Side-chain replacements in a minibinder designed against a (2Fe-2S) ferredoxin

Target, a (2Fe-2S) ferredoxin from Actinomycetes, or possibly one domain of it: MSRRQRRRTPASDVDDRQVVVVCRGGDCGNRTKHPGFDHRAQLRRLRDEVDPGSTRVVSSTCLDACDHSNVVVVVPGTSGLERGGAAVWVGEVLDEATTAALVDWVGAGGPGVATEPVLVDLRAFRPSRLNRHELEEEIGRS

Starting minibinder, 92 residues: QRRPFTLARVEETLVEMPGIPDQYPGDPYRARRVLLRMTSRAIADLEDYGRNTPLSKRDRRYTRKAIRVLKRHRRRLEREIREEERRRRRAA

Modelled complex:
């Protein structure tokens, strides 16, 4: 139990972690709209490969951003916020390279802490007020 | 459904860029110079594509965004390379 203490943050106290919100409602994860992409494997990869001591992965309902499916939102942790980072909304996350770039970026500290990879930056979009409202509803439900 | 040939070629370049540092272990200066060349070529290809191809509104928007993103990346690389060159001149 003590061998990896520095990688684990007690969940019962202040949660300083980044949050990776994986949209799985509406068009996100839809095999009819996005055939030939393994949506389940993508979610599994994100859950398996991020460090749970630094990053929480949440599967959300529809964030009302279906024009951008598949959507992943990377929400900065406390360290990222203090360094001026803000949530980054990433659309069309429909390939292994972009998924890998997200894993690497959050592992390096994500928004405010690590340089946004080109593949992520290229797919970043400006969320609407409704998109941000839906995100706040999803994060507050954990 | 499928992206035009020029956009697909640029995307392949972008997918390869994260692996460049591993090809030059212990030599981040050389990796950055290779990345600079790849980035500059991608920008040139996109600019030529935008000038010479009638584009839909969507493809024009994507092409302009990709150029903007890559130019920001290029400026960062140029700054990092210049800083390393200054360090090397001081050490010589």
């Amino acid at each position: 139990m003590s061998r990896r203490q520095r990688r684990r943050t007690p969940a019962s106290d202040v949660d300083d972690r980044q949050v990776v919100v994986v949209c799985r409602g509406g068009d996100c994860g839809n095999r009819t709209k996005h055939p030939g992409f393994d949506h389940r494997a993508q979610l599994r990869r994100l859950r398996d490969e991020v460090d749970p001591g630094s990053t929480r992965v949440v599967s959300s309902t529809c964030l009302d951003a279906c024009d951008h499916s598949n959507v992943v939102v990377v929400v900065p942790g406390t360290s990222g916020l203090e360094r001026g980072g803000a949530a980054v909304w990433v659309g069309e996350v429909l390939d292994e390279a972009t998924t890998a770039a997200l894993v690497d970026w959050v592992g390096a500290g994500g928004p405010g802490v690590a340089t946004e990879p080109v593949l992520v930056d290229l797919r970043a979009f400006r969320p609407s007020r409704l998109n941000r409202h839906e995100l706040e509803e999803e994060i507050g439900r954990s | 459904q499928r992206r035009p040939f020029t956009l697909a070629r640029v995307e392949e370049t972008l997918v390869e860029m994260p692996g460049i540092p591993d090809q030059y272990p212990g030599d981040p200066y050389r990796a950055r110079r290779v990345l600079l060349r790849m980035t500059s070529r991608a920008i040139a290809d996109l600019e030529d594509y935008g000038r010479n191809t009638p584009l839909s509104k969507r493809d024009r928007r994507y092409t302009r965004k990709a150029i903007r993103v890559l130019k920001r990346h290029r400026r960062r690389l140029e700054r990092e390379i210049r800083e390393e060159e200054r360090r090397r001149r001081r050490a010589a």

The site centers on a helical stretch of the target where hydrophobic Val118, Leu119 and Leu122 lie beside charged Asp121 and Arg123. Asp95, Ala97, Ala100, Ala101 and the loop from Thr115 to Pro117 border it. No experiments are involved: all structures and binding effects are computed predictions.

In the starting binder, helix 1 sets Leu14 against target Val118 and Leu119 and Val15 against Ala97, while its Glu11 forms a salt bridge with Arg123. From binder helix 3, Tyr62, Lys65 and Val69 gather around target Leu122, Arg72 pairs with Asp121, His73 meets Val118 and Arg76 rests on Thr115. Each variant is built on and compared with the running best, initially this design.

Leu14Val/Ala66Ile/Arg72Ser is predicted to impair binding severely. The complex cannot be modelled reliably, so only the old contacts offer clues. Valine may fall short of target Val118 and Leu119, serine cannot reproduce the salt bridge to Asp121, and isoleucine adds bulk beside Leu122. Their separate effects are unknown.

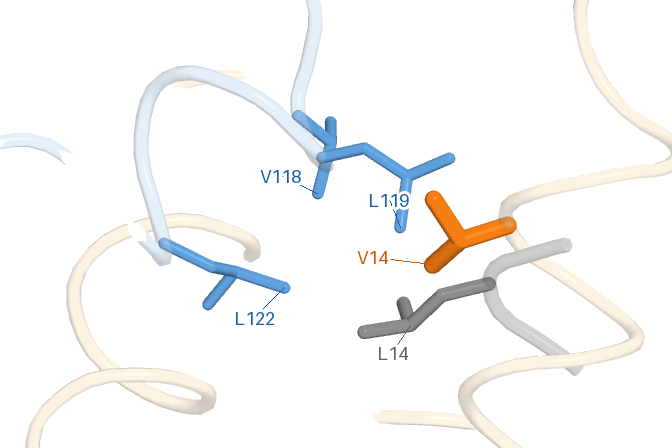
Binder Leu14Val is shown with target Val118, Leu119 and Leu122, with the old side chain gray, the new one orange and target residues blue. Each close-up shows one of several predicted models, with close polar atoms joined by dashes; some don't hold up in repeat predictions, and the text doesn't count them.

With Thr13Ile/Pro18Gln, both in helix 1, predicted binding is improved, and this variant becomes the running best. Neither residue at position 13 holds a persistent target contact. Pro18 has none either, whereas Gln18 hydrogen-bonds to the backbone of target Ala97. That bond is a plausible source of the gain, and removing proline may also steady the helix, although this pair alone cannot assign the credit.

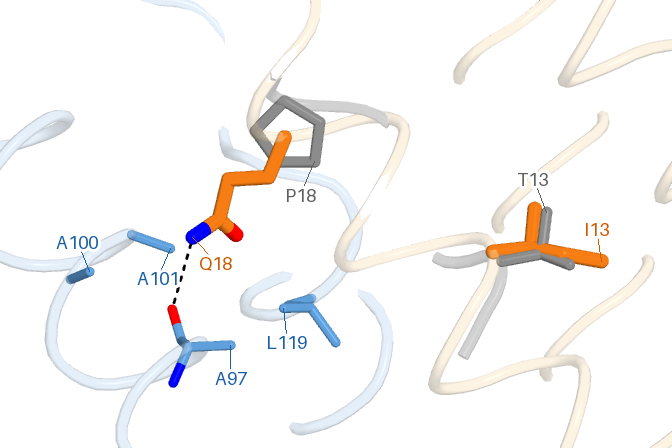
Binder Pro18Gln and Thr13Ile are shown with target Ala97, Ala100, Ala101 and Leu119.

Computed binding goes down with Glu11Trp/Met17Ile. Tryptophan spreads over target Asp95, Leu119, Leu122 and Arg123 but gives up the salt bridge, while position 17 only grazes Val118 before and after. Binder Gln18 gains contacts with target Pro117 and Val118, and binder Leu14 loses Leu119. The added surface apparently fails to repay what is lost.

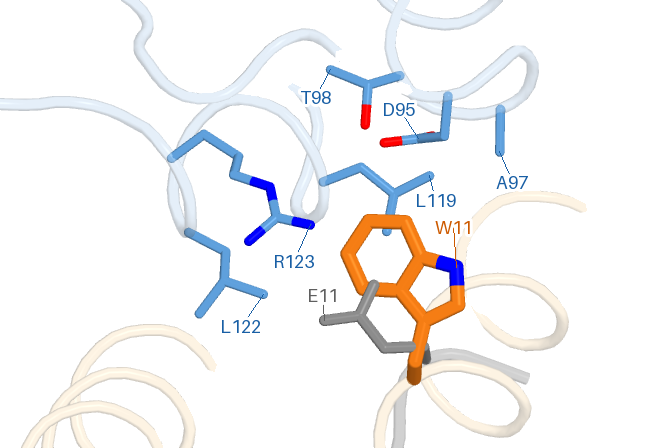
Binder Glu11Trp is shown with target Asp95, Leu119, Leu122 and Arg123.

Lys65Leu/Glu80His, in helix 3, is strongly disfavored by the calculation, which finds no dependable placement for the binder. In the running best, Glu80 has no lasting target contact, but Lys65 lies against target Leu122 and hydrogen-bonds to the backbone of Leu122 and Ala124. A leucine side chain cannot donate those bonds, making it the likelier cause.

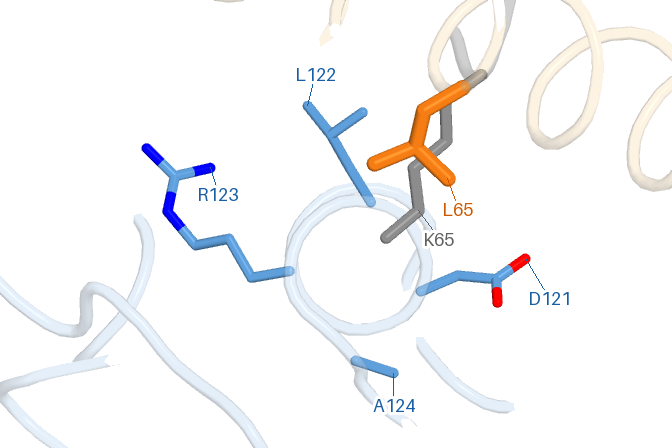
Binder Lys65Leu appears beside target Asp121, Leu122, Arg123 and Ala124.

Ile13Thr/Gln18Tyr/Arg61Ala leaves predicted binding essentially unchanged and is not carried forward. Tyr18 exchanges the bond to target Ala97 for hydrogen bonds to Asp104 and the backbone of Ala100 and Ala101, and it leans on both of those alanines and Leu119. Binder positions 13 and 61 remain without stable target contacts. A richer set of contacts thus brings no net gain, though the three replacements could offset one another.

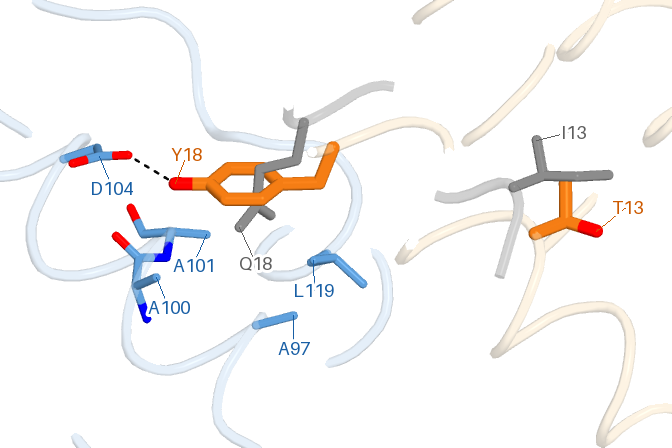
Binder Gln18Tyr and Ile13Thr are shown with target Ala97, Ala100, Ala101, Asp104 and Leu119.

Predicted binding is sharply reduced by Lys65Arg/Val69Met/Arg72Tyr, and no trustworthy complex emerges. Tyrosine removes the charge that pairs with target Asp121, methionine lengthens a side chain already touching that aspartate, and arginine changes the reach and shape of the group bonding to the target backbone. Any of these could unseat helix 3.

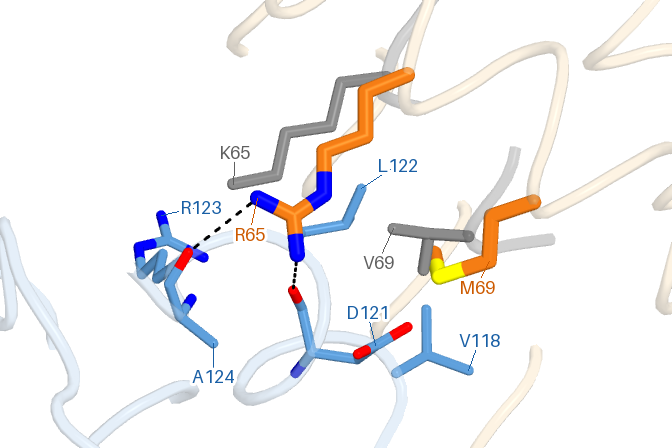
Binder Lys65Arg and Val69Met are shown with target Val118 and Asp121 through Ala124.

Glu11Asp/Gln18Ile is predicted to impair binding. The shorter Asp11 keeps the salt bridge to target Arg123 but sits near the like charge of Asp95. Ile18, with no polar side-chain group, loses the bond to Ala97 and finds no lasting substitute. Both the repulsion and the lost bond may contribute.

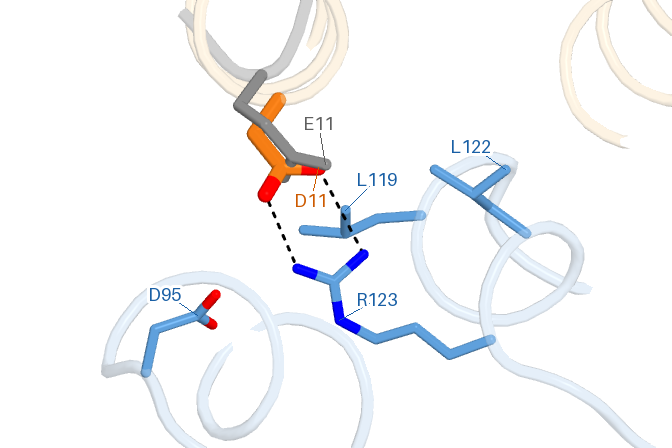
Binder Glu11Asp appears with target Asp95, Leu119, Leu122 and Arg123.

The calculation disfavors Ala66Lys/Arg72Tyr. Where Ala66 only brushes target Leu122, Lys66 forms a salt bridge with Glu92 but approaches the positive Arg123, and Tyr72 lets go of Asp121. The binder shifts: its Leu14 moves from target Leu119 to Leu122, and its Gln18 gains backbone bonds to Val118 and Leu119. Target Leu122 loses its contact with Tyr62 and its hydrogen bond from Lys65. The new ion pair seems a poor exchange for the original arrangement.

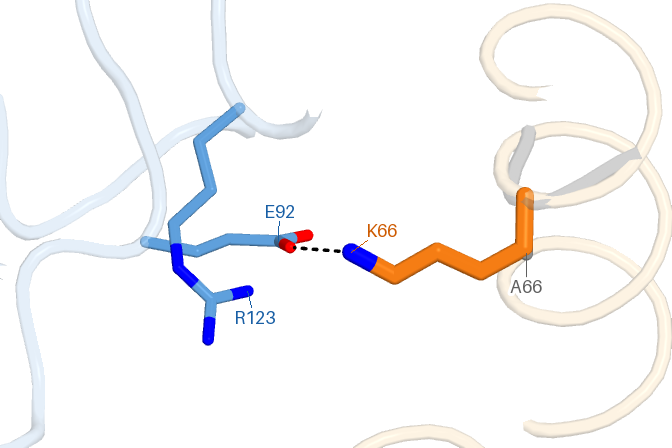
Binder Ala66Lys is shown with target Glu92 and Arg123, with the old binder laid onto the new pose.

Computed binding goes up with Glu11Tyr/Val34Ile/Arg76Leu, which becomes the running best. Tyr11 trades the salt bridge to target Arg123 for a hydrogen bond to Asp95 and packing against Asp95 and Leu119. Position 34, in helix 2, has no persistent target contact in either form, and Leu76 touches Thr115 more lightly than arginine does. Nearby, binder His73 gains hydrogen bonds to target Asp121 and the Glu116 backbone, perhaps because helix 3 seats differently. This variant alone does not show which replacement helps.

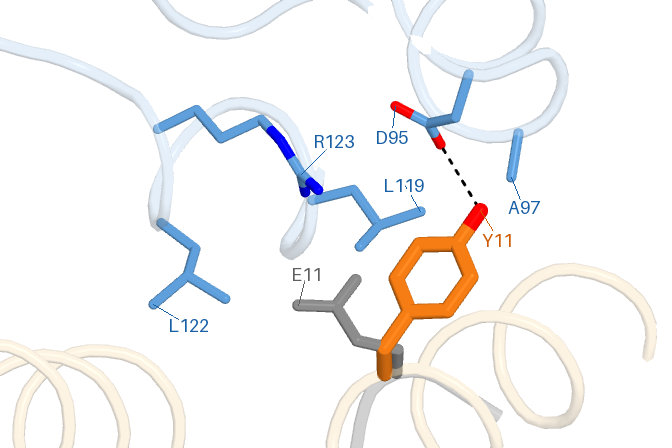
Binder Glu11Tyr is shown with target Asp95, Ala97, Leu119, Leu122 and Arg123.

Tyr11Ile/Val69His greatly reduces predicted binding and leaves the binder's position uncertain. Isoleucine cannot keep the hydrogen bond to target Asp95, and a histidine ring may fit poorly where the compact Val69 meets Asp121. Neither explanation can be checked without a reliable structure.

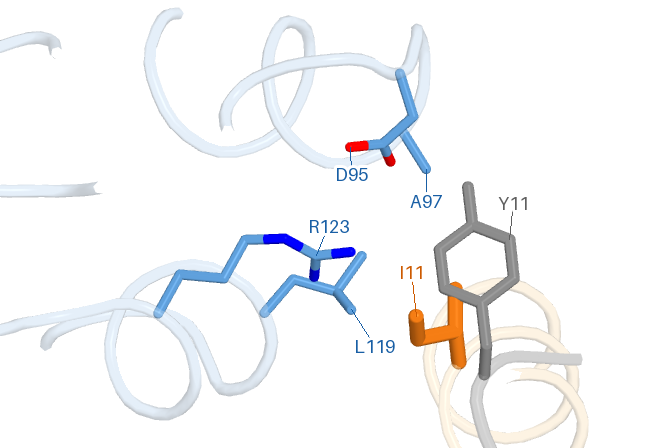
Binder Tyr11Ile is shown with target Asp95, Ala97, Leu119 and Arg123, with the variant laid onto the earlier design's pose.

Tyr11Glu alone is predicted to improve binding and is carried forward. Glutamate gives up the tyrosine contacts and restores the salt bridge to target Arg123, which appears to be worth more despite the nearby negative Asp95. The new running best differs from the Thr13Ile/Pro18Gln design only by Val34Ile/Arg76Leu, so the earlier gain traces to one or both of those replacements rather than to tyrosine.

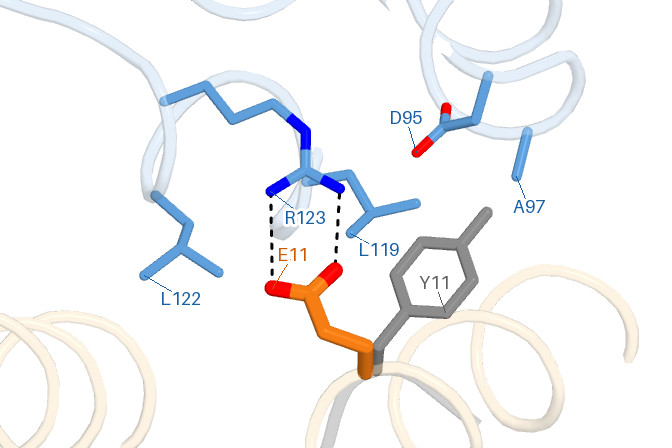
Binder Tyr11Glu appears with target Asp95, Ala97, Leu119, Leu122 and Arg123.

With Val15Phe, computed binding goes down steeply. Both side chains rest against target Ala97, so the contacts do not explain the loss. One possibility is that the larger ring prevents helix 1 from settling as closely as valine allows.

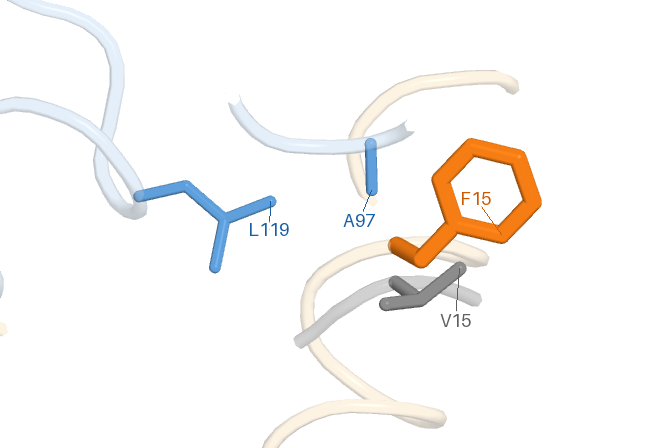
Binder Val15Phe is shown with target Ala97 and Leu119.

Gln18Pro is heavily disfavored by the calculation. In the running best, Gln18 bonds to the backbone of target Ala97 and lies against Ala101, and proline maintains neither contact. This single reversion shows that position 18 matters in its own right, though it cannot separate the lost contacts from proline's tendency to disrupt a helix.

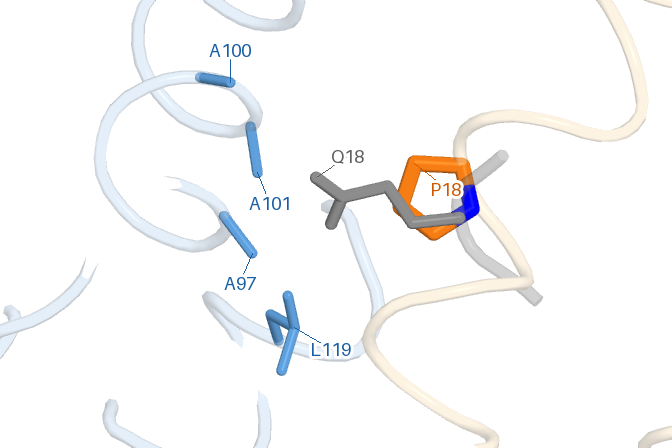
Binder Gln18Pro appears with target Ala97, Ala100, Ala101 and Leu119.

Predicted binding is reduced by Tyr62Phe. Either ring sits against target Leu122, and only the hydroxyl is removed. That group has no identified hydrogen bond to the target, so the preference for tyrosine remains unexplained.

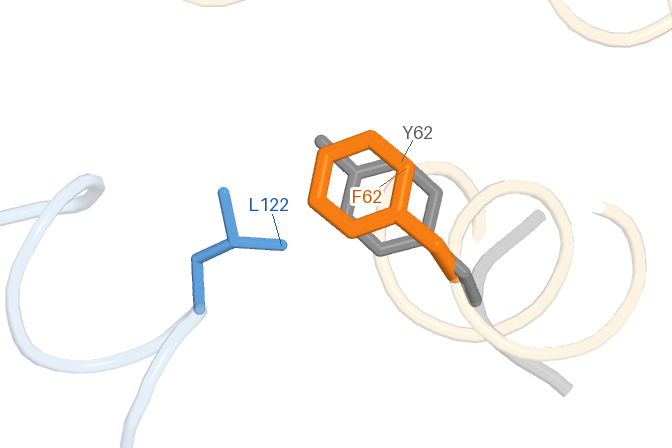
Binder Tyr62Phe is shown beside target Leu122.

Leu14Phe/Lys65Trp is predicted to impair binding greatly. Phe14 retains target Val118 and Leu119 and also reaches Leu122. Trp65 keeps the packing and backbone bond at Leu122 but loses the bond to Ala124. That loss, or crowding from two large rings around the same leucine, could account for the result.

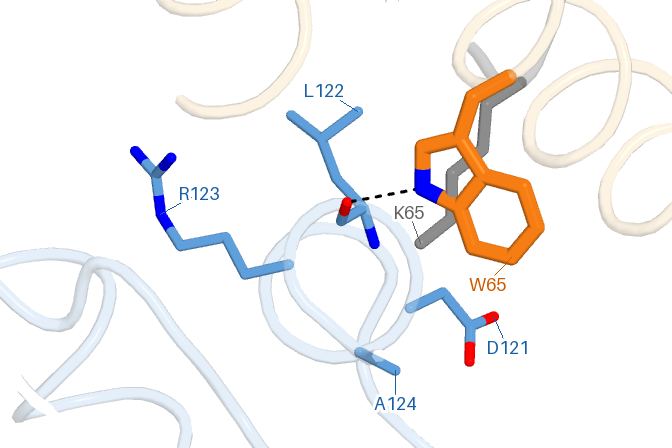
Binder Lys65Trp is shown with target Asp121, Leu122, Arg123 and Ala124.

Computed binding goes down with Leu76Thr. Both residues make only glancing contact with target Thr115, so the interface offers no direct explanation. Threonine branches close to the backbone and generally suits helices less well than leucine, which may matter one turn from binder His73.

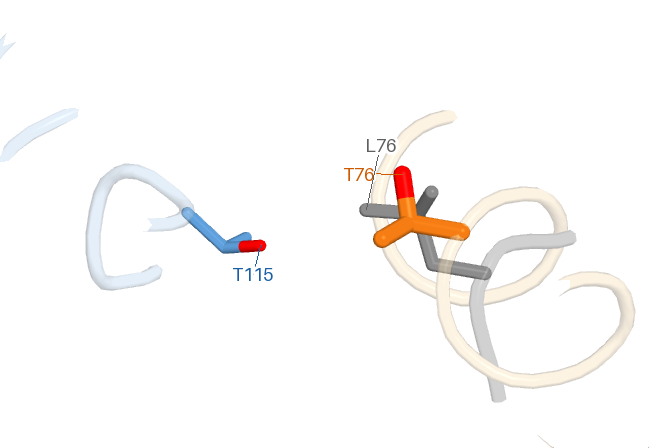
Binder Leu76Thr appears beside target Thr115.

The overall best design carries Thr13Ile/Pro18Gln/Val34Ile/Arg76Leu. Its predicted binding is far better than that of the start, and its interface is modelled with confidence.

Final sequence: QRRPFTLARVEEILVEMQGIPDQYPGDPYRARRILLRMTSRAIADLEDYGRNTPLSKRDRRYTRKAIRVLKRHRRLLEREIREEERRRRRAA

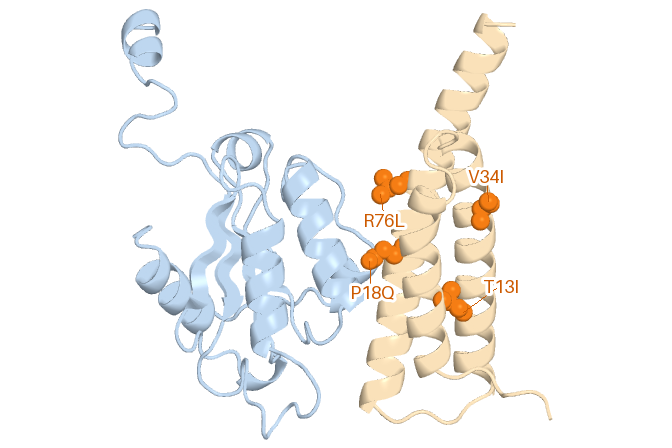
The whole final complex is shown with the target pale blue, the binder pale orange and the side chains that differ from the start as orange spheres.

Against this target, the predictions favor a binder that covers the hydrophobic patch without excess bulk and makes polar contacts around it. On helix 1, they favor glutamate at 11 for target Arg123, leucine at 14 for Val118 and Leu119, a compact valine at 15 for Ala97, and a hydrogen-bonding residue at 18 for the backbone of the alanine-rich stretch. Glutamine serves there, and tyrosine may be tolerated.

On helix 3, the favored arrangement has Tyr62 against target Leu122, Lys65 bonding to the backbone of Leu122 and Ala124, and a small Val69 and positive Arg72 at Asp121. Binder His73 links Asp121 to the Glu116 backbone, and leucine is preferred over threonine at 76. The evidence for positions 14, 65, 69 and 72 comes only from combined replacements, that for His73 only from its contacts, and the separate roles of Ile13 and Ile34 are unresolved.

The predictions argue against proline at 18, phenylalanine at 15 or 62, and combinations that replace Lys65 or remove the salt bridge to target Asp121. They also favor keeping the charge pair with target Arg123 over the broader contact of an aromatic ring at binder position 11.